Target, the putative bacterial septation protein SpoVG: MEITEIRIHLRNEERLKAFATVTFDNTFVVHNMKIVNGNKGLIVCMPSRKIKDGTYKDIAHPITNEFRSKLENAVIKEYEKALKEQGSSAAAQKK

Starting binder, a nanobody numbered sequentially along its chain: QVQLQESGGGLVQAGGSLRLSCAKSGRVSYIYSVGWFRQAPGKEREFVAAITRSGLYTNYADSVKGRFTILRDKGMNTAYLQMNSLEPEDTAVYYCAAFAIGSDSKGYETFWGQGTQVTVSS

Modelled complex:
Amino acid sequence: MEITEIRIHLRNEERLKAFATVTFDNTFVVHNMKIVNGNKGLIVCMPSRKIKDGTYKDIAHPITNEFRSKLENAVIKEYEKALKEQGSSAAAQKK
Amino acid sequence: QVQLQESGGGLVQAGGSLRLSCAKSGRVSYIYSVGWFRQAPGKEREFVAAITRSGLYTNYADSVKGRFTILRDKGMNTAYLQMNSLEPEDTAVYYCAAFAIGSDSKGYETFWGQGTQVTVSS
Repeated sequence: MEITEIRIHLRNEERLKAFATVTFDNTFVVHNMKIVNGNKGLIVCMPSRKIKDGTYKDIAHPITNEFRSKLENAVIKEYEKALKEQGSSAAAQKK
Repeated sequence: QVQLQESGGGLVQAGGSLRLSCAKSGRVSYIYSVGWFRQAPGKEREFVAAITRSGLYTNYADSVKGRFTILRDKGMNTAYLQMNSLEPEDTAVYYCAAFAIGSDSKGYETFWGQGTQVTVSS
């Protein structure tokens, strides 16, 4: 299973840094993944839904540790790239 | 496997405050949310509060909104329930719940603590 596209939507808040949309094998997409600033660095959270009993449930998730690491690393890498591009675009626009 | 241990319960006068703690151990990295529930004698277990792993979303039962606050640390190792302005109707056994990806990594599992008694005297 290949990660074929990652789109980052920057929020730049204290906790919520960005949303991510991830496309797999050019055929399947997961929306509303989150990059969040934790106490010890960035964490990647899966999309979740509030359910009838008032609690929350992740609605999509990796099922192997190997793929979880691959996905999280790829999302964080793309987030960092988007941050650098935002800084460069802002500077160019001001010129 | 996730093991849960509640603490911080006890007897308190109406209007008082308590802080419950829920220590989690085991496969804590697979926890995506935590919650608190309570059960009074002769009643069904009811929802109190929940928080996501991200900390971005919280939910509260209407009966405790504005009085109770759910908190967690980053690693989901310890969750807290700050209970203020306690009323006799808050008397119950309080249970911590951890909502996790199951041990087979395909399904969902819920882990419960053994409960801690909160008694609010009038």

The site centered on the target's G54–D58 strand, flanked by strand residues such as C45 and K50, loop residues R15, L16, D53 and H61–I63, and helical R68. All three binder CDRs and part of the framework contacted it. Every structure and binding outcome here was computed, not measured.

## Design 1: Y30W/Y57W

Y30 in CDR1 hydrogen-bonded to target N65 and lay against R68, while Y57 in CDR2 rested on target Y56. Introducing Y30W/Y57W was predicted to impair binding severely, and no reliable complex emerged. Tryptophan is bulkier than tyrosine and lacks its hydroxyl, so either swap may have fitted poorly.

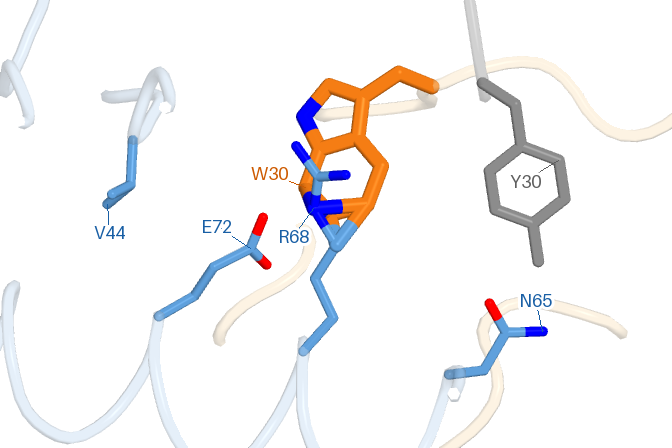
Y30W near target N65 and R68, with the old side chain gray, the new one orange and target residues blue. Only one of the repeated predictions is pictured each time, with dashes for its possible hydrogen bonds; the text follows the consensus of the predictions, so the two can differ.

## Design 2: Y30R/A50Y/T58Y

Alongside the Y30 swap came two in CDR2, where A50 sat against target T55 and Y56, and T58 made a backbone hydrogen bond to Y56. The binder showed a large loss in predicted affinity, and its placement was uncertain. A ring at position 50 may have crowded the strand, or the new arginine may have repelled target R68.

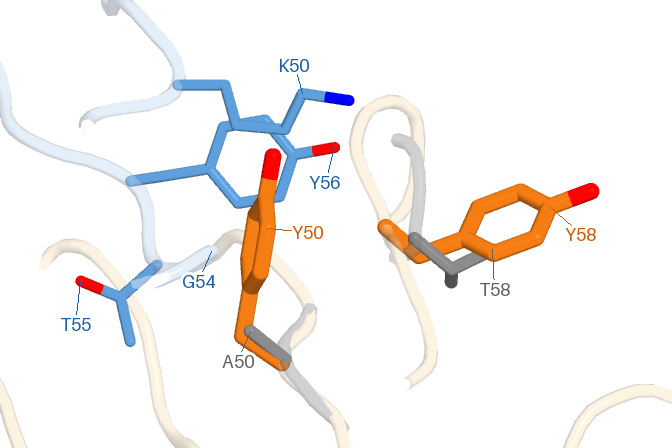
A50Y/T58Y laid onto the earlier pose, near target T55 and Y56.

## Design 3: Y32G/T58Q/Y108F

Besides replacing T58, this design altered two tyrosines. CDR1's Y32 covered target Y56, K57 and D58; CDR3's Y108 touched target K57 and H61 and hydrogen-bonded to the D58 backbone. Against the current lead, still the starting binder, modeled binding was greatly diminished, with no trustworthy pose. Losing the ring at 32 or the hydroxyl at 108 could have loosened the hold on the strand.

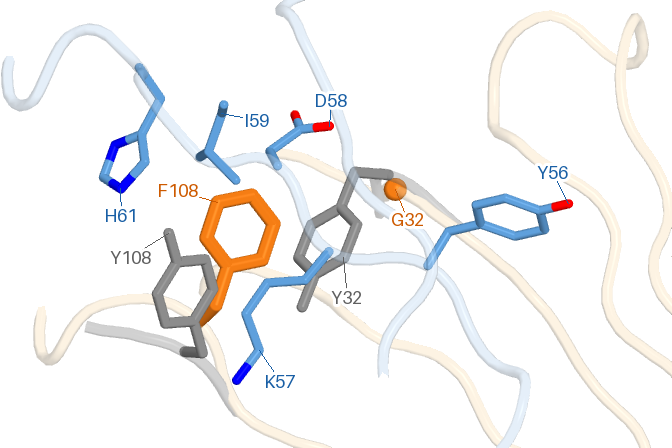
Y32G/Y108F laid onto the earlier pose, near target Y56, K57, D58 and H61.

## Design 4: Y30V/Y32H/I51V

Both CDR1 tyrosines, which faced target R68 and the central strand, became smaller, as did CDR2's I51, which had no lasting target contact. The binder was expected to bind far less tightly and could not be placed with confidence. Valine and histidine may have covered too little of the surface the tyrosines had occupied.

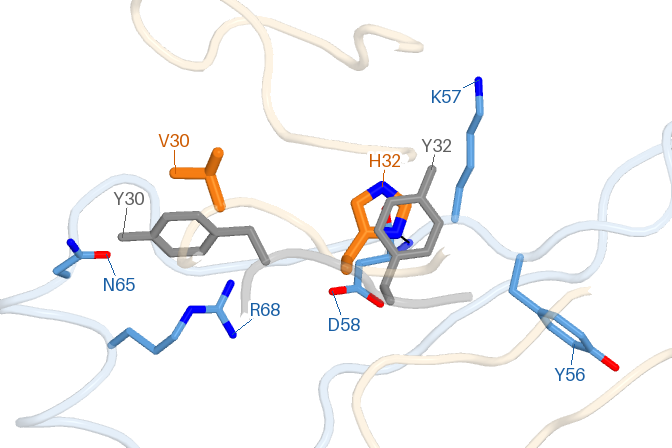
Y30V/Y32H near target Y56, K57, D58, N65 and R68.

## Design 5: Y57R/I101Q

Binder Y57 rested on target Y56, and I101 in CDR3 leaned on target H61. The predicted effect of Y57R/I101Q on affinity was beneficial, and this became the current lead.

R57 still lay along target Y56 and added a hydrogen bond to the S48 backbone. Q101 kept the H61 contact and hydrogen-bonded to target D58 and R68. Elsewhere, binder K74 lost touch with target G38, and binder S105 with target I63. Both new side chains pair a nonpolar stem with a polar tip, which probably let them add bonds without giving up packing. Their separate contributions were not resolved.

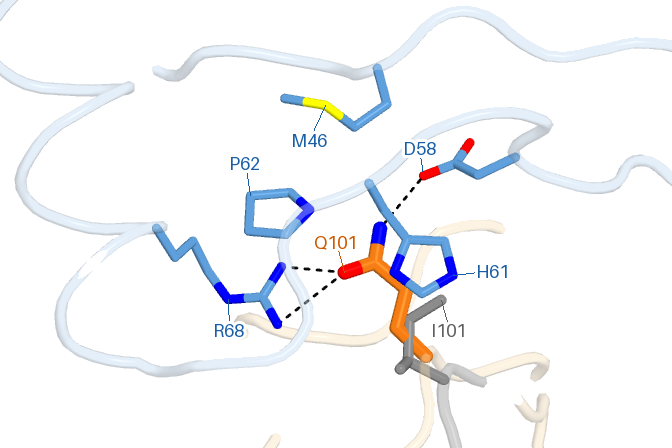
I101Q near target D58, H61 and R68.

## Design 6: L56K/R57H/N59S

In CDR2, L56 lay against target R15 and L16, and R57 reached target S48 and Y56. N59 touched target K50 and Y56 and hydrogen-bonded to the G54 backbone. These swaps appeared highly unfavorable to predicted binding, leaving no dependable pose. Lysine may have repelled R15, and the shorter histidine and serine may have fallen short of their backbone partners.

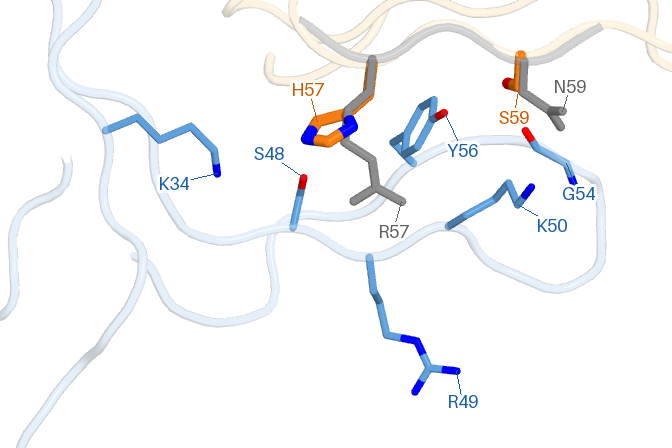
R57H/N59S laid onto the earlier pose, near target S48, K50, G54 and Y56.

## Design 7: R53S/N59A

R53 in CDR2 stretched across target I43 and C45, while N59 bonded to the target's G54 backbone. Introduced together, R53S/N59A sharply impaired computed binding, and the complex was poorly defined. Serine lacks arginine's long packing surface and alanine has no side-chain hydrogen bonds, so either loss could have mattered.

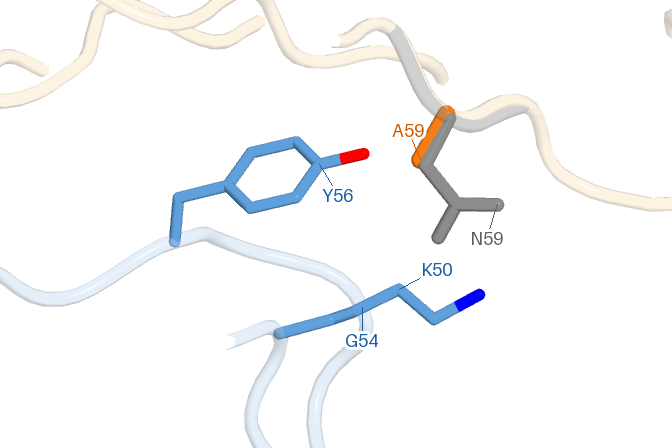
N59A laid onto the earlier pose, near target K50, G54 and Y56.

## Design 8: S33M/Y108R

S33 in CDR1 nestled against target Y56, and binder Y108 met target K57, D58 and H61. After S33M/Y108R, predicted affinity fell far below that of the current lead, with no convincing binding mode. Methionine may have been too large beside Y56, while arginine put a positive charge near K57.

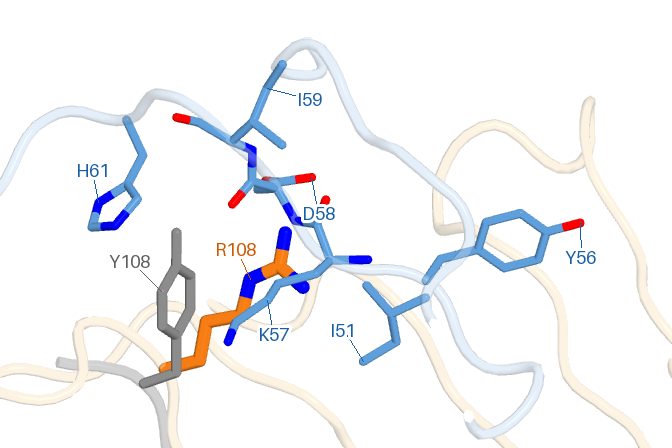
Y108R laid onto the earlier pose, near target K57, D58 and H61.

## Design 9: L56Q/N59F/Q101S

Binder L56 contacted target R15 and L16, N59 bonded to target G54, and Q101 bridged target D58 and R68. Judged against the current lead, the swaps gave much poorer modeled binding and an unresolved pose. Phenylalanine could not reproduce asparagine's hydrogen bond, and serine was probably too short to span glutamine's partners.

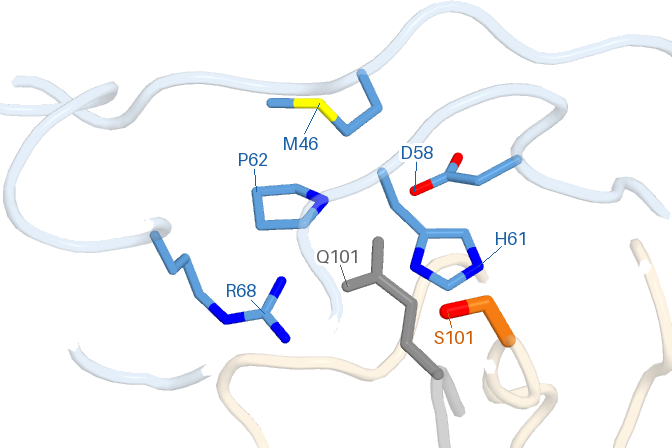
Q101S laid onto the earlier pose, near target D58, H61 and R68.

## Design 10: L56F/R57Y/Q101I

This design enlarged L56, beside target R15 and L16, and restored the starting residues in place of R57 and Q101, which bonded to target S48, D58 and R68. The binder was expected to bind much less tightly.

The pose shifted. F56 touched target R15, V36 and C45, Y57 hydrogen-bonded to target K34, and I101 kept only H61. CDR1 gained contacts around target I63, but binder S33 and A50 both left target Y56, and binder Y30 left R68. The new contacts apparently did not repay those lost, though L56F could not be judged apart from the reversions.

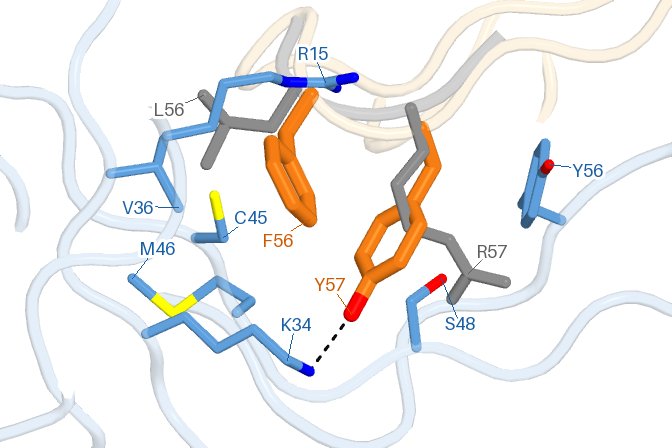
L56F/R57Y near target R15, K34, V36, C45 and Y56, with the old binder laid onto the new pose.

## Design 11: N59R/D104I

Binder N59 sat among target K50, G54 and Y56, whereas D104 in CDR3 only grazed target I63. The computed effect on affinity was strongly detrimental, and no pose could be trusted. Arginine may have been too long for asparagine's backbone bond and unwelcome beside K50, although D104I could also have contributed.

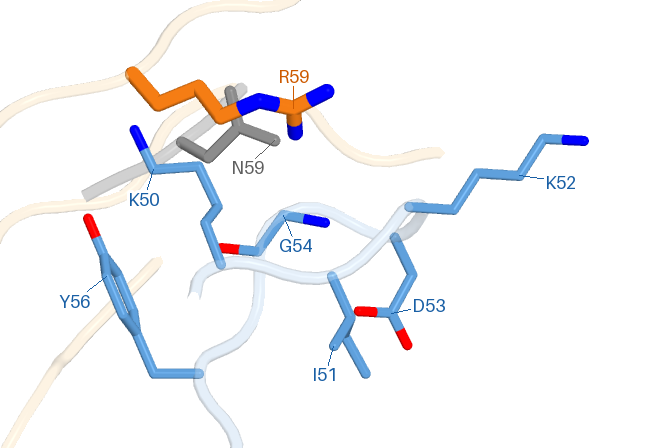
N59R near target K50, G54 and Y56.

## Design 12: A50I/D104P

Binder A50 fitted against target T55 and Y56, and D104 brushed target I63. In the current lead, A50I/D104P looked very unfavorable to predicted binding, with the docking left uncertain. Like tyrosine earlier, isoleucine may have overfilled alanine's space; proline might also have distorted CDR3.

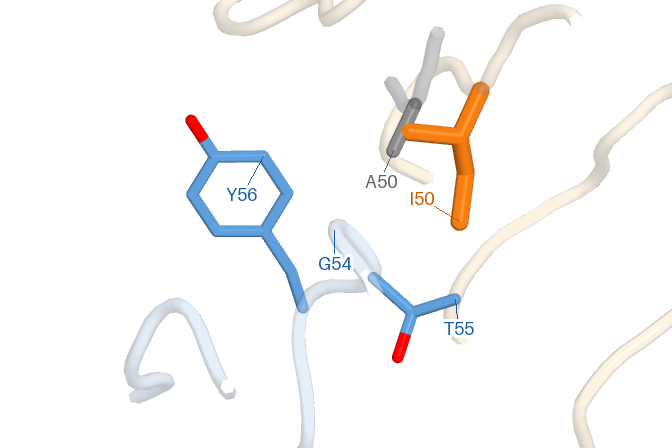
A50I near target G54, T55 and Y56.

## Design 13: S33G/D104S

Binder S33 touched target Y56, while D104 lay at the fringe near target I63. Introducing S33G/D104S was predicted to weaken binding greatly.

S104 still grazed I63, but G33 made no persistent contact, the pose moved, and binder A50 lost target Y56. Together with the methionine variant, this suggested that position 33 needs a small side chain to seat Y56, though neither swap was tested alone.

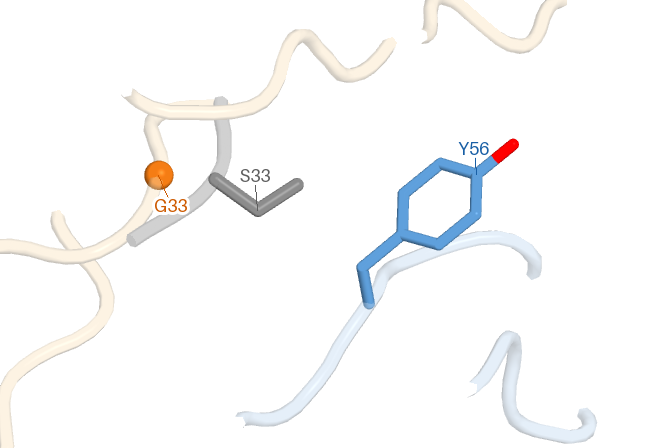
S33G beside target Y56.

## Design 14: S54Y/G55F

In CDR2, S54 rested on target C45 and G55 skimmed target R15. After S54Y/G55F, the binder showed a steep loss in predicted affinity and had no well-defined position. Two rings may have crowded the target's sheet, and removing glycine may have strained the loop.

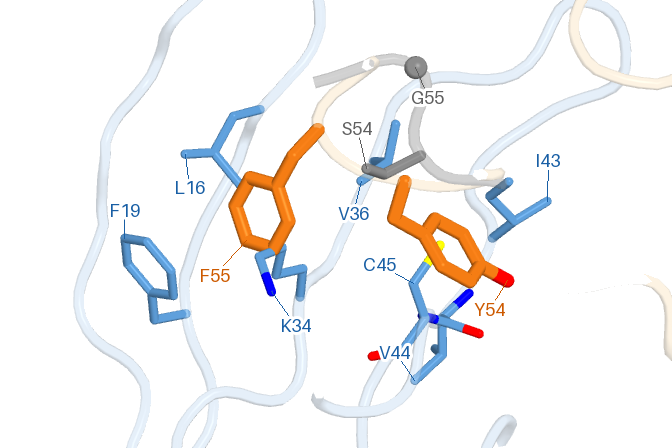
S54Y/G55F laid onto the earlier pose, near target L16, K34, V36 and C45.

## Design 15: S54N/Y108W

Binder S54 lay against target C45, and Y108 hydrogen-bonded to the target's D58 backbone. Relative to the current lead, modeled binding was much diminished, without a credible complex. Both residues grew, so crowding was plausible. Tryptophan also lacked the tyrosine hydroxyl, as had phenylalanine and arginine at 108.

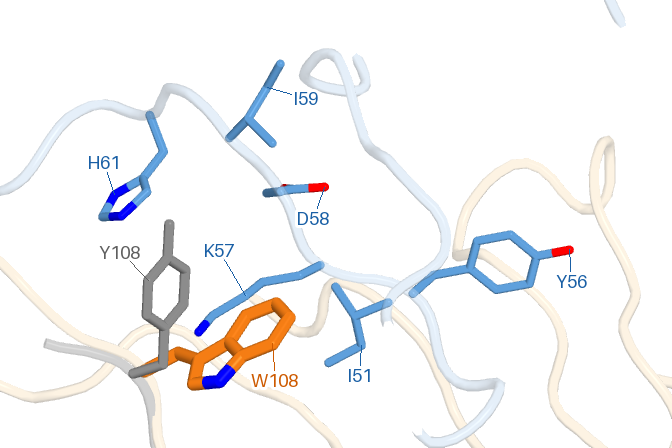
Y108W laid onto the earlier pose, near target K57, D58 and H61.

## Design 16: F99K/K106T/G107E

In CDR3, F99 leaned on target T55, K106 had no stable contact, and G107 just brushed target H61. With F99K/K106T/G107E, the binder was expected to bind more tightly, and it became the current lead.

K99 kept the T55 contact and formed a salt bridge with target D53. T106 settled against target I63, while E107 made no lasting contact. Binder F47 lost target T55, and Q101 lost its bond to target D58. Lysine's stem could replace some of the ring's packing while its charge reached an acid, a plausible source of the gain, though no swap was isolated.

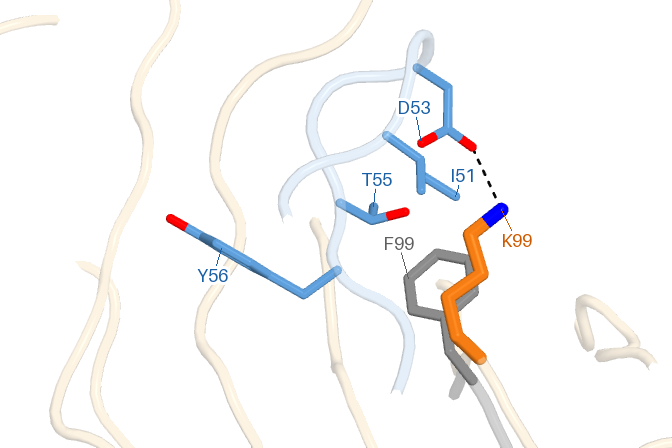
F99K near target D53 and T55.

## Design 17: G35S/S105D

G35 in CDR1 lightly touched target T55, and S105 in CDR3 lay against target I63. The predicted effect on affinity was heavily detrimental, and the pose became unreliable. Serine may have lacked room beside T55, or aspartate's charge may have suited nonpolar I63 poorly.

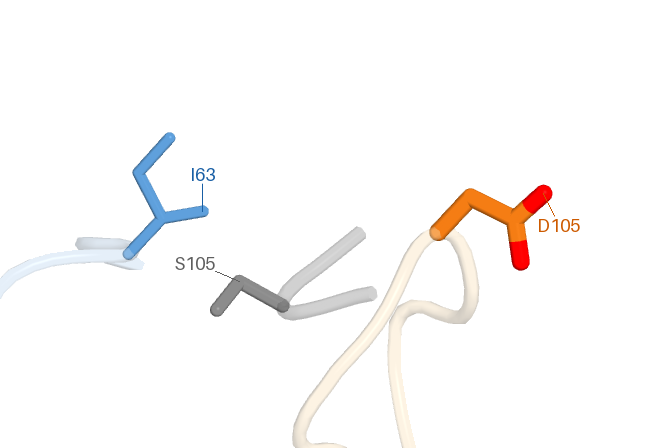
S105D laid onto the earlier pose, beside target I63.

## What the target wants

Design 16 was the best overall, carrying Y57R/I101Q and F99K/K106T/G107E. Its predicted binding was far better than that of the starting binder, with moderate confidence in the interface.

Final sequence: QVQLQESGGGLVQAGGSLRLSCAKSGRVSYIYSVGWFRQAPGKEREFVAAITRSGLRTNYADSVKGRFTILRDKGMNTAYLQMNSLEPEDTAVYYCAAKAQGSDSTEYETFWGQGTQVTVSS

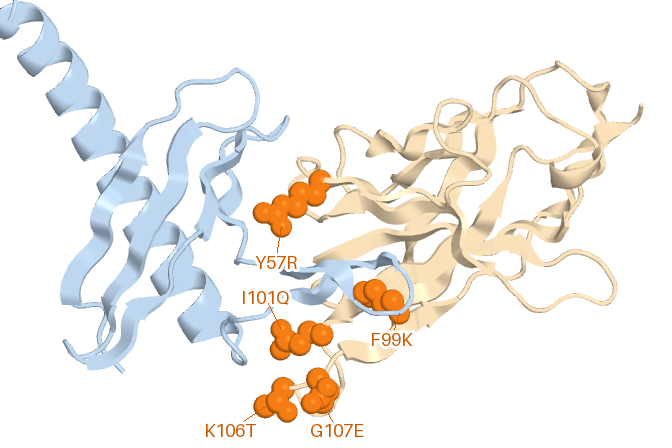
The final complex, with the target pale blue, the binder pale orange and side chains that differ from the start as orange spheres.

The predictions favored a close fit around target T55 and Y56. On the binder, that meant aromatic Y32, small S33 and A50, the backbone bond from T58, and N59 bonding to target G54. Binder Y30 against target R68, Y108 against target K57, and R53, S54 and L56 around target C45 and R15 completed the surface.

Around this core, the predictions favored long side chains with polar tips: binder R57 along target Y56, K99 paired with target D53, and Q101 bonding to target R68 and the I63 backbone. Small, uncharged S105 and T106 sat against target I63.

They disfavored designs that added bulk at binder positions 33, 35, 50, 54 or 55, replaced N59 or the tyrosines at 30, 32 and 108, or brought positive charge toward the target's basic residues. Because swaps always came in groups, these preferences remain inferences about individual positions.